# Side-chain requirements of a nanobody modelled against bS18-alanine N-acetyltransferase

The starting design was a 125-residue nanobody that sat against β-strands of the [ribosomal protein bS18]-alanine N-acetyltransferase from Pseudomonadota. All structures and the effects of all edits were derived from prediction, not measurement.

Target sequence: MSAVFEVRHSLRPMLETDLPRIHRIEQASYDYPWSLGNFTDSLRTGYCMWVREAEGEVVGYYAMAAAAGEAHLLNLTIAPLWRRHGLGRDLLRHCLERACDHRAENLFLEVRTSNTAAIELYRSSGFVDLAVRRAYYPSRVGREDALVMKKDLMC

Starting nanobody: DVQLVESGGGLVQPGGSLRLSCAASGRTSRTHIMGWFRQAPGKAREFVVAISRSGDTADAVSLEGRFTISRDNAKNTVYLQINSLRPEDTAVYYCASWDDKGLRFYRLLTGGDYWGQGTLVTVSS

Folding the sequences together gives this model.
């Protein structure tokens, strides 16, 4: 009798041994990816760093800083082949729960104004637009603005 | 120990433009971030725009990019250019400064370390 294969999804803390895979996903996802050093520094600083696994592989991750009643979502990424499975929303929900564990009253983020998919995810998750940081991100023809968004946490 | 003095307010027609100035004096080493808030009658004070000493800027989305800040570090002065003025832009505009080295947006939302007395802008049709 053949084994029944279940798609196994789990969330766990990020480990330094995850970083080669994470960096490959990051490079495949963005024109201006975080460096391997950025991930290493974030882990060693003690930021809230988590991975999503599926089928024994890392398929998504986030980085969040929390201090003094505020939290900042610094990176939230789903591997390209795993998009459109609701994993981004699930990962964001997990991040919001961890922000509450750190007693944050709200969660801030910046996002490229061109990243309409991410903006839709955040808006549908209760984030509101607050401000624009002009020329914040690098781009191929100069710089791109960042939209600053906030969610008040109901912990 | 930091003094902020606004100028340039007044009466203007809808669709017009206005330029506000804010000069800092005293301990200007504590004015790394400078910016503007406004308060319309009966409304809460709201963030408008901020600029760092290095020229990084942020502006509130509700203003639809009509407000531009610039800075002359030698004169310790910031300028607010307000374009395409609307009646709802009528407010007292307050200069503020923060003794922070970078734009920390959560700090900007909660108000400045130092404040000016305000300058009234009236947009009347």
């Amino acid at each position: 009798m053949s084994a029944v294969f279940e798609v196994r999804h789990s969330l766990r803390p990020m480990l330094e041994t995850d970083l080669p895979r994470i960096h490959r996903i990051e490079q495949a996802s963005y024109d201006y990816p975080w460096s391997l050093g950025n991930f290493t520094d974030s882990l060693r600083t003690g930021y809230c760093m988590w991975v999503r696994e599926a089928e024994g592989e890392v398929v998504g991750y986030y980085a969040m800083a929390a201090a003094a009643g505020e939290a900042h979502l610094l990176n939230l990424t789903i591997a390209p082949l795993w998009r459109r499975h609701g994993l981004g929303r699930d990962l964001l929900r997990h991040c919001l729960e961890r922000a509450c564990d750190h007693r944050a009253e709200n969660l801030f983020l910046e996002v490229r104004t061109s990243n309409t998919a991410a903006i839709e995810l955040y808006r549908s998750s209760g984030f509101v637009d607050l401000a624009v940081r002009r020329a914040y991100y690098p781009s191929r023809v100069g710089r791109e603005d960042a939209l600053v968004m906030k969610k008040d946490l109901m912990c | 120990d930091v003094q902020l003095v606004e100028s340039g307010g007044g009466l203007v027609q809808p669709g017009g433009s206005l330029r506000l100035s804010c000069a800092a004096s005293g301990r200007t080493s504590r004015t790394h971030i400078m910016g503007w808030f406004r308060q319309a009658p009966g409304k809460a004070r709201e963030f408008v725009v901020a600029i760092s000493r290095s020229g990084d800027t942020a502006d509130a989305v509700s203003l639809e990019g009509r407000f531009t800040i610039s800075r002359d570090n030698a004169k310790n002065t910031v300028y607010l250019q307000i374009n395409s003025l609307r009646p709802e832009d009528t407010a007292v505009y307050y200069c503020a400064s923060w003794d922070d080295k970078g734009l920390r947006f959560y700090r900007l939302l909660t108000g400045g370390d130092y404040w000016g007395q305000g300058t009234l802008v009236t947009v009347s049709s």

Residues are numbered sequentially along each chain, not by an antibody scheme. The nanobody's Thr57 and Asp59 in CDR2 and Val61 in the framework formed backbone-to-backbone hydrogen bonds with target Arg134, Val132 and Leu130, respectively, much as paired strands do. Asp59 also made a salt bridge with target Arg134. From CDR3, Phe105, Tyr106 and Leu109 gathered around target Phe108.

## 1. Phe105→Tyr

The CDR3 edit Phe105→Tyr was predicted to be deleterious and was discarded. Phenylalanine had rested on target Phe108, Leu130, Ala131 and Val148. Of these, tyrosine kept only Val148, meeting target His72, Glu110 and Arg133 instead. The hydroxyl probably drew the ring from a hydrophobic patch toward more polar surroundings.

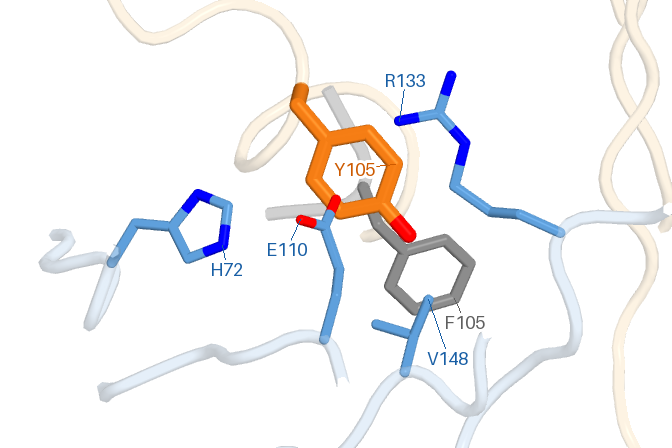
Phe105→Tyr, with the old binder laid onto the new pose, showing the old side chain in gray, the new in orange and target His72, Glu110, Arg133 and Val148 in blue. These views use one predicted model apiece and draw its polar contacts as dashes; the text follows the consensus of the predictions, so the two can differ.

## 2. Leu103→Phe

Leu103→Phe, also in CDR3, was predicted to be neutral, so leucine stayed. The backbone hydrogen bond to target Arg133 persisted, and the ring added packing against that residue without evident benefit.

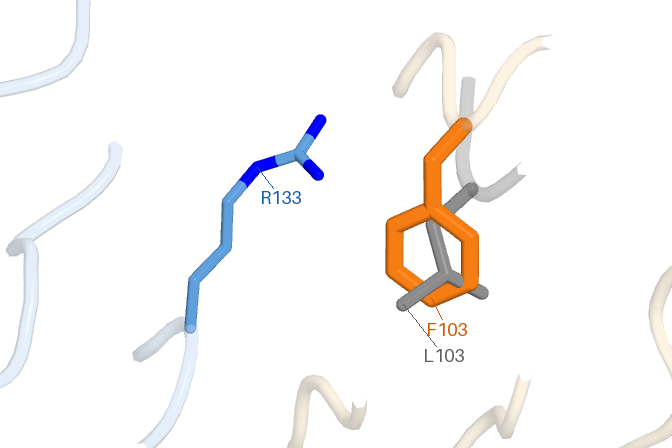
Leu103→Phe beside target Arg133.

## 3. Leu103→Gly

The calculation was indifferent to Leu103→Gly, and the running best stood. Glycine lost the bond to target Arg133 and had no consistent contact, suggesting that neither this bond nor the leucine side chain contributed much.

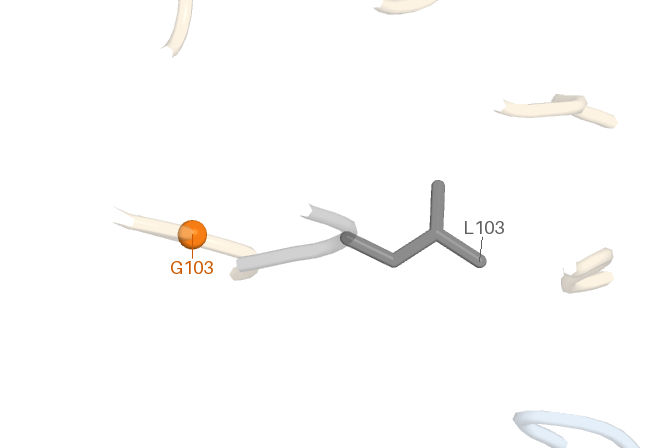
Leu103→Gly, with the old binder superimposed on the new pose.

## 4. Phe105→Asp

Phe105→Asp was predicted to destabilize the complex and was rejected. The residue's hydrophobic contacts disappeared, aspartate only grazed target Arg133, and the nanobody shifted. As with tyrosine, a more polar side chain seemed ill suited to the nonpolar patch.

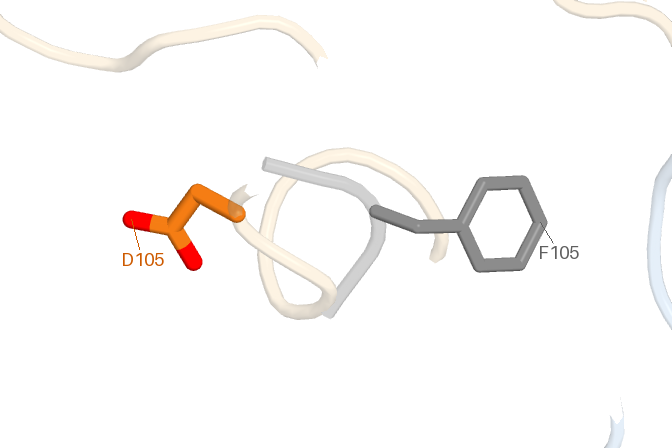
Phe105→Asp, with the old binder overlaid on the new pose.

## 5. Asp59→Gly

In CDR2, Asp59→Gly was strongly disfavored by the calculation, and aspartate was retained. The backbone bond to target Val132 survived, but the salt bridge to target Arg134 did not. The lost charge pair was the likely cause, although glycine's flexibility could also have contributed.

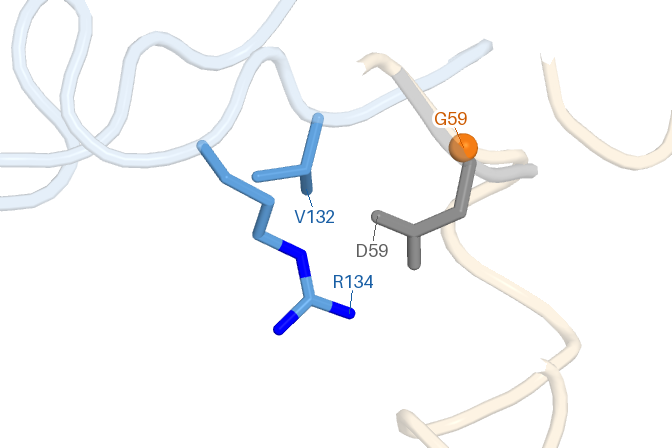
Asp59→Gly with target Val132 and Arg134.

## 6. Thr57→Ile

Thr57→Ile was expected to hurt and was set aside. Isoleucine preserved this CDR2 position's backbone bond to target Arg134 and added packing against it, so the contacts did not explain the decline. A larger, nonpolar group may have been unwelcome beside the charged arginine.

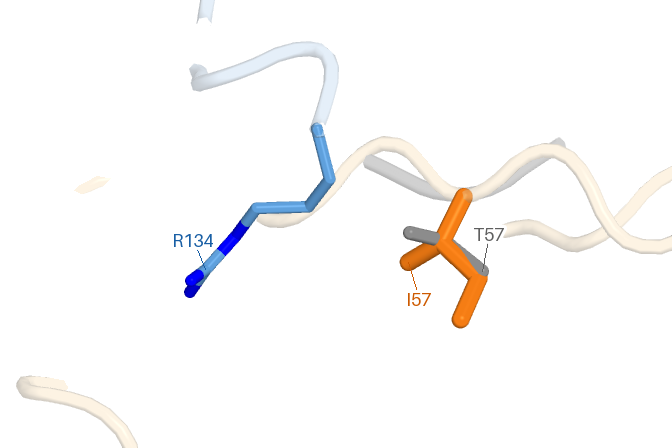
Thr57→Ile next to target Arg134.

## 7. Asp59→Ala

Asp59→Ala was predicted to be highly deleterious and was not kept. Like glycine, alanine held the backbone bond to target Val132 and lost the salt bridge to target Arg134. Since alanine lacks glycine's unusual flexibility, the two rounds together pointed to the missing carboxylate.

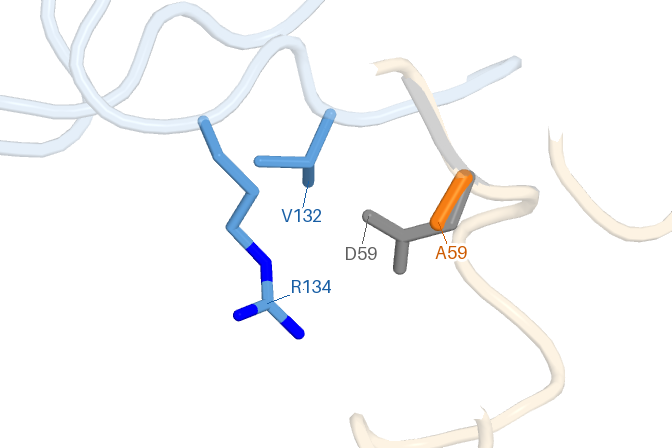
Asp59→Ala with target Val132 and Arg134.

## 8. Ala58→Leu

The calculation disfavored Ala58→Leu in CDR2, leaving the starting design as the running best. Alanine had touched target Arg133, and leucine reached target Ala131 as well. However, binder Phe105 exchanged its contact with Ala131 for target His72 and Glu110, and binder Leu103 lost its bond to Arg133. Leucine may have competed with CDR3 for space.

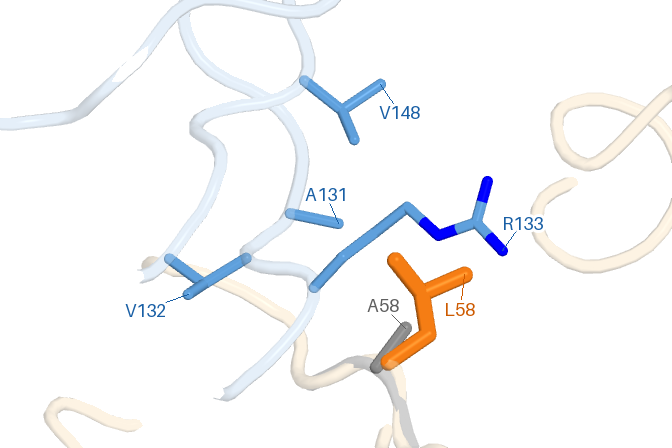
Ala58→Leu among target Ala131, Val132, Arg133 and Val148.

## 9. Leu109→Phe

Leu109→Phe in CDR3 was predicted to stabilize the complex, and this variant became the running best. Leucine had reached only target Phe108, whereas phenylalanine also covered target Leu130, Ala131, Arg133 and Val148. The nanobody shifted, with its Phe105 releasing target Ala131 and Val148 and its Tyr106 no longer packing against target Glu70. The broad ring's coverage of the hydrophobic patch apparently outweighed these losses.

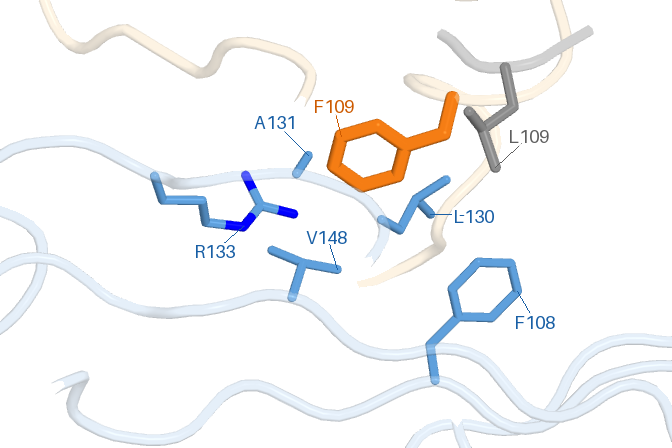
Leu109→Phe with target Phe108, Leu130, Ala131, Arg133 and Val148.

## 10. Ala58→Ile

Ala58→Ile was predicted to be beneficial and was carried forward with Phe109. Packing extended from target Arg133 alone to Ala131 and Val132. Isoleucine's β-branched shape suits extended backbones and may have fitted where leucine had not. However, leucine had been tried before Phe109 was present, so the difference could not be assigned to shape alone.

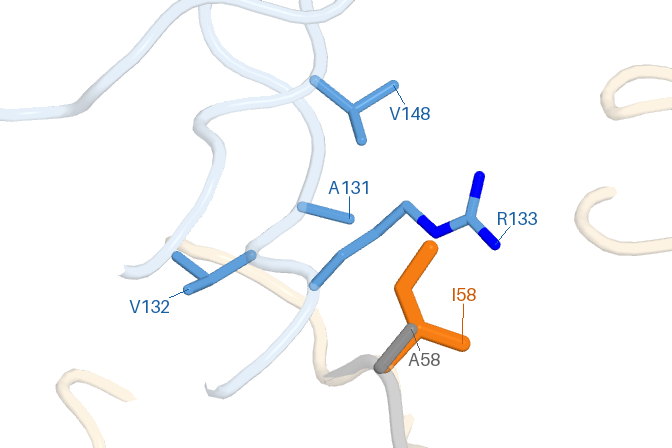
Ala58→Ile among target Ala131, Val132, Arg133 and Val148.

## 11. Arg104→Met

Arg104→Met in CDR3 was expected neither to help nor to hurt, and arginine remained. It had only brushed target Ala67, Ala68 and Glu70, while methionine settled against Glu70. The positive charge therefore seemed dispensable despite the nearby acid.

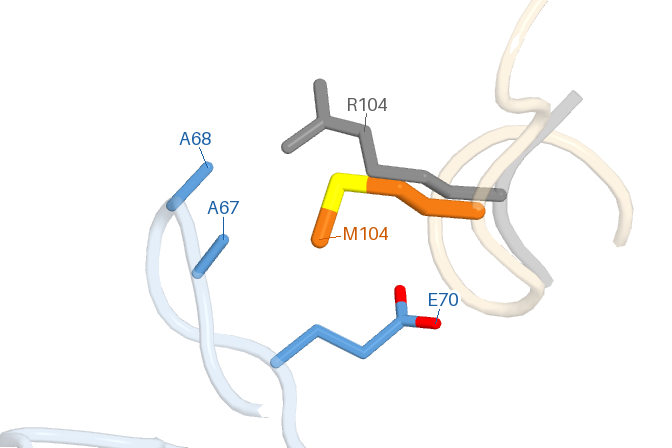
Arg104→Met near target Ala67, Ala68 and Glu70.

## 12. Thr57→Ser

Thr57→Ser made little difference to the prediction and was not adopted. Serine maintained the backbone bond to target Arg134. Set beside the isoleucine result, this suggested that a small hydroxyl-bearing residue suited the position, with or without threonine's methyl group.

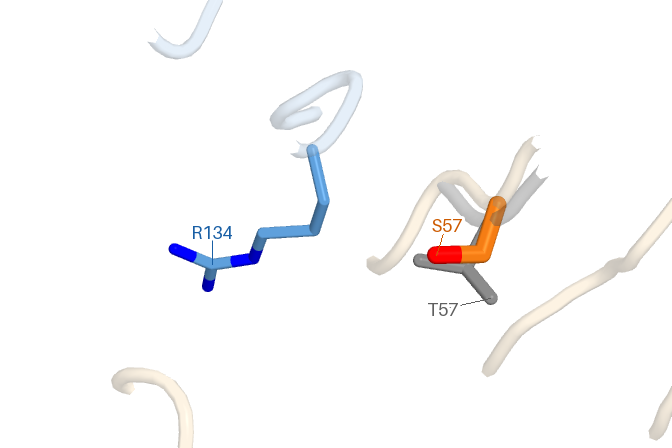
Thr57→Ser next to target Arg134.

## 13. Ile58→Gln

Ile58→Gln was predicted to destabilize the complex severely, so isoleucine stayed. Glutamine still lay against target Arg133 and hydrogen-bonded to it, while binder Tyr106 gained a hydrogen bond to target Glu110. Packing against target Ala131 and Val132 was lost, however, and the new polar bonds appeared to be a poor substitute for that nonpolar fit.

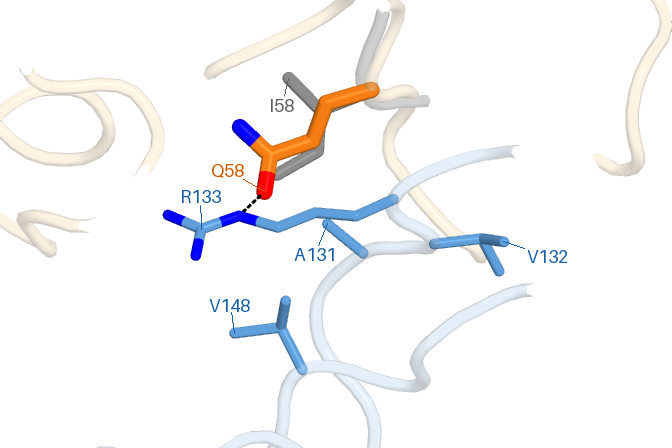
Ile58→Gln among target Ala131, Val132, Arg133 and Val148.

## 14. Phe109→Thr

The calculation heavily disfavored Phe109→Thr, which was dropped. The ring had lain across target Phe108, Leu130, Ala131 and Val148, whereas threonine found no lasting partner, presumably being too short and polar. Binder Leu103 regained its backbone bond to target Arg133, but this did not compensate.

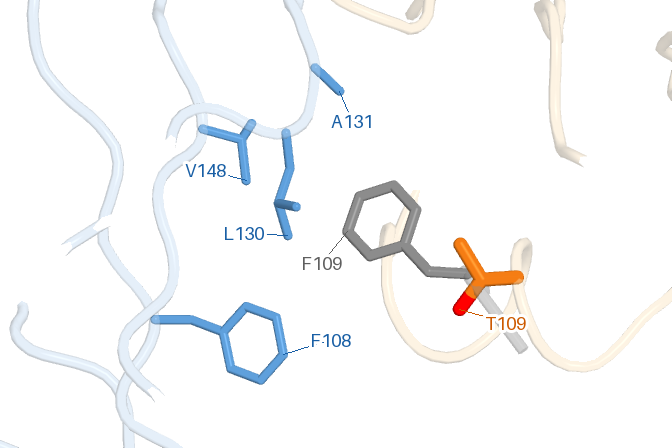
Phe109→Thr with target Phe108, Leu130, Ala131 and Val148.

## 15. Tyr106→Asp

Tyr106→Asp in CDR3 was predicted to be neutral, leaving the running best unchanged. Both residues lay against target Glu70 and hydrogen-bonded to it through their backbone. Aspartate was tolerated even though it brought like charges together, which implied that the tyrosine ring offered little net benefit.

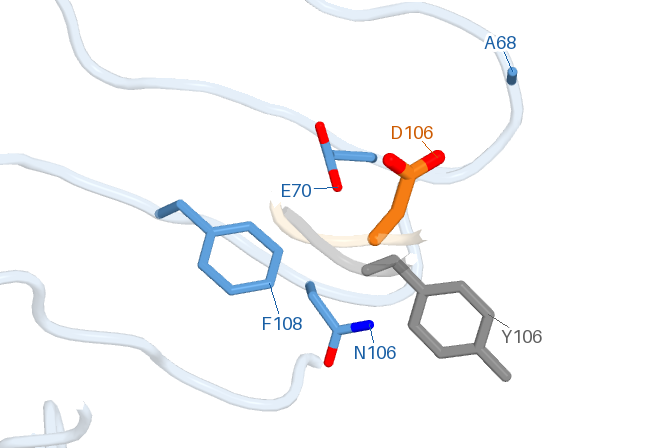
Tyr106→Asp near target Ala68, Glu70, Asn106 and Phe108.

## 16. Tyr106→Gly

Tyr106→Gly was favored by the calculation and entered the running best. Glycine gave up packing against target Glu70 but kept the backbone bond, and binder Arg104 gained packing against target Ala68. Removing the side chain may have let CDR3 settle in a way that neither tyrosine nor aspartate allowed.

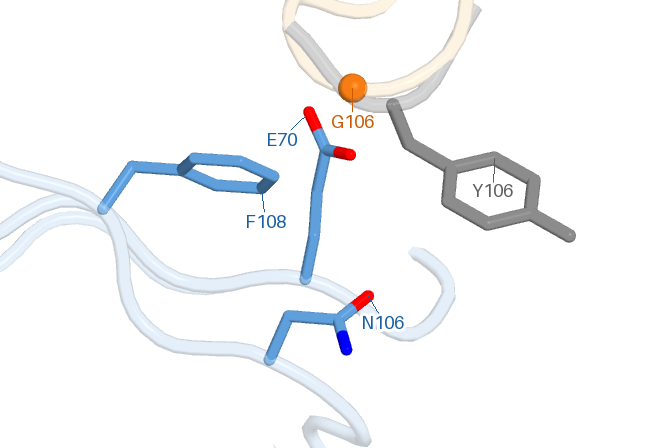
Tyr106→Gly near target Glu70, Asn106 and Phe108.

## The resulting design and what the target wants

The best design overall carried Ala58→Ile/Tyr106→Gly/Leu109→Phe. It was predicted to be far better than the start, and its interface was modelled with confidence.

Final nanobody: DVQLVESGGGLVQPGGSLRLSCAASGRTSRTHIMGWFRQAPGKAREFVVAISRSGDTIDAVSLEGRFTISRDNAKNTVYLQINSLRPEDTAVYYCASWDDKGLRFGRLFTGGDYWGQGTLVTVSS

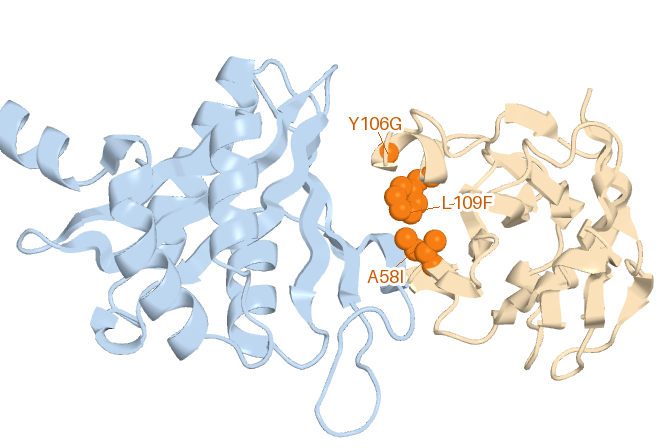
The final complex, with the target in pale blue, the nanobody in pale orange and the Ala58→Ile/Tyr106→Gly/Leu109→Phe edits as orange spheres.

The predictions favored a binder that paired its backbone at positions 57, 59 and 61 with the target's Leu130–Arg134 stretch. Along this segment they preferred a small polar residue at 57, hydrophobic isoleucine at 58 against target Ala131 and Arg133, and aspartate at 59 for the salt bridge to target Arg134.

They also favored aromatic cover of the hydrophobic strand surface. In the final model, binder Phe109 lay on target Phe108, Leu130 and Ala131, and binder Phe105 on target His72, Phe108 and Val148. Binder positions 105 and 106 held target Glu70 through backbone hydrogen bonds, with glycine the best residue tried at 106, while 103 and 104 tolerated the substitutions tested.

The calculations argued against removing the binder's charge at 59, placing more polar residues at 58, 105 or 109, and using isoleucine at 57 or, at least alongside Leu109, leucine at 58. Added contacts alone did not reliably improve the predicted interface.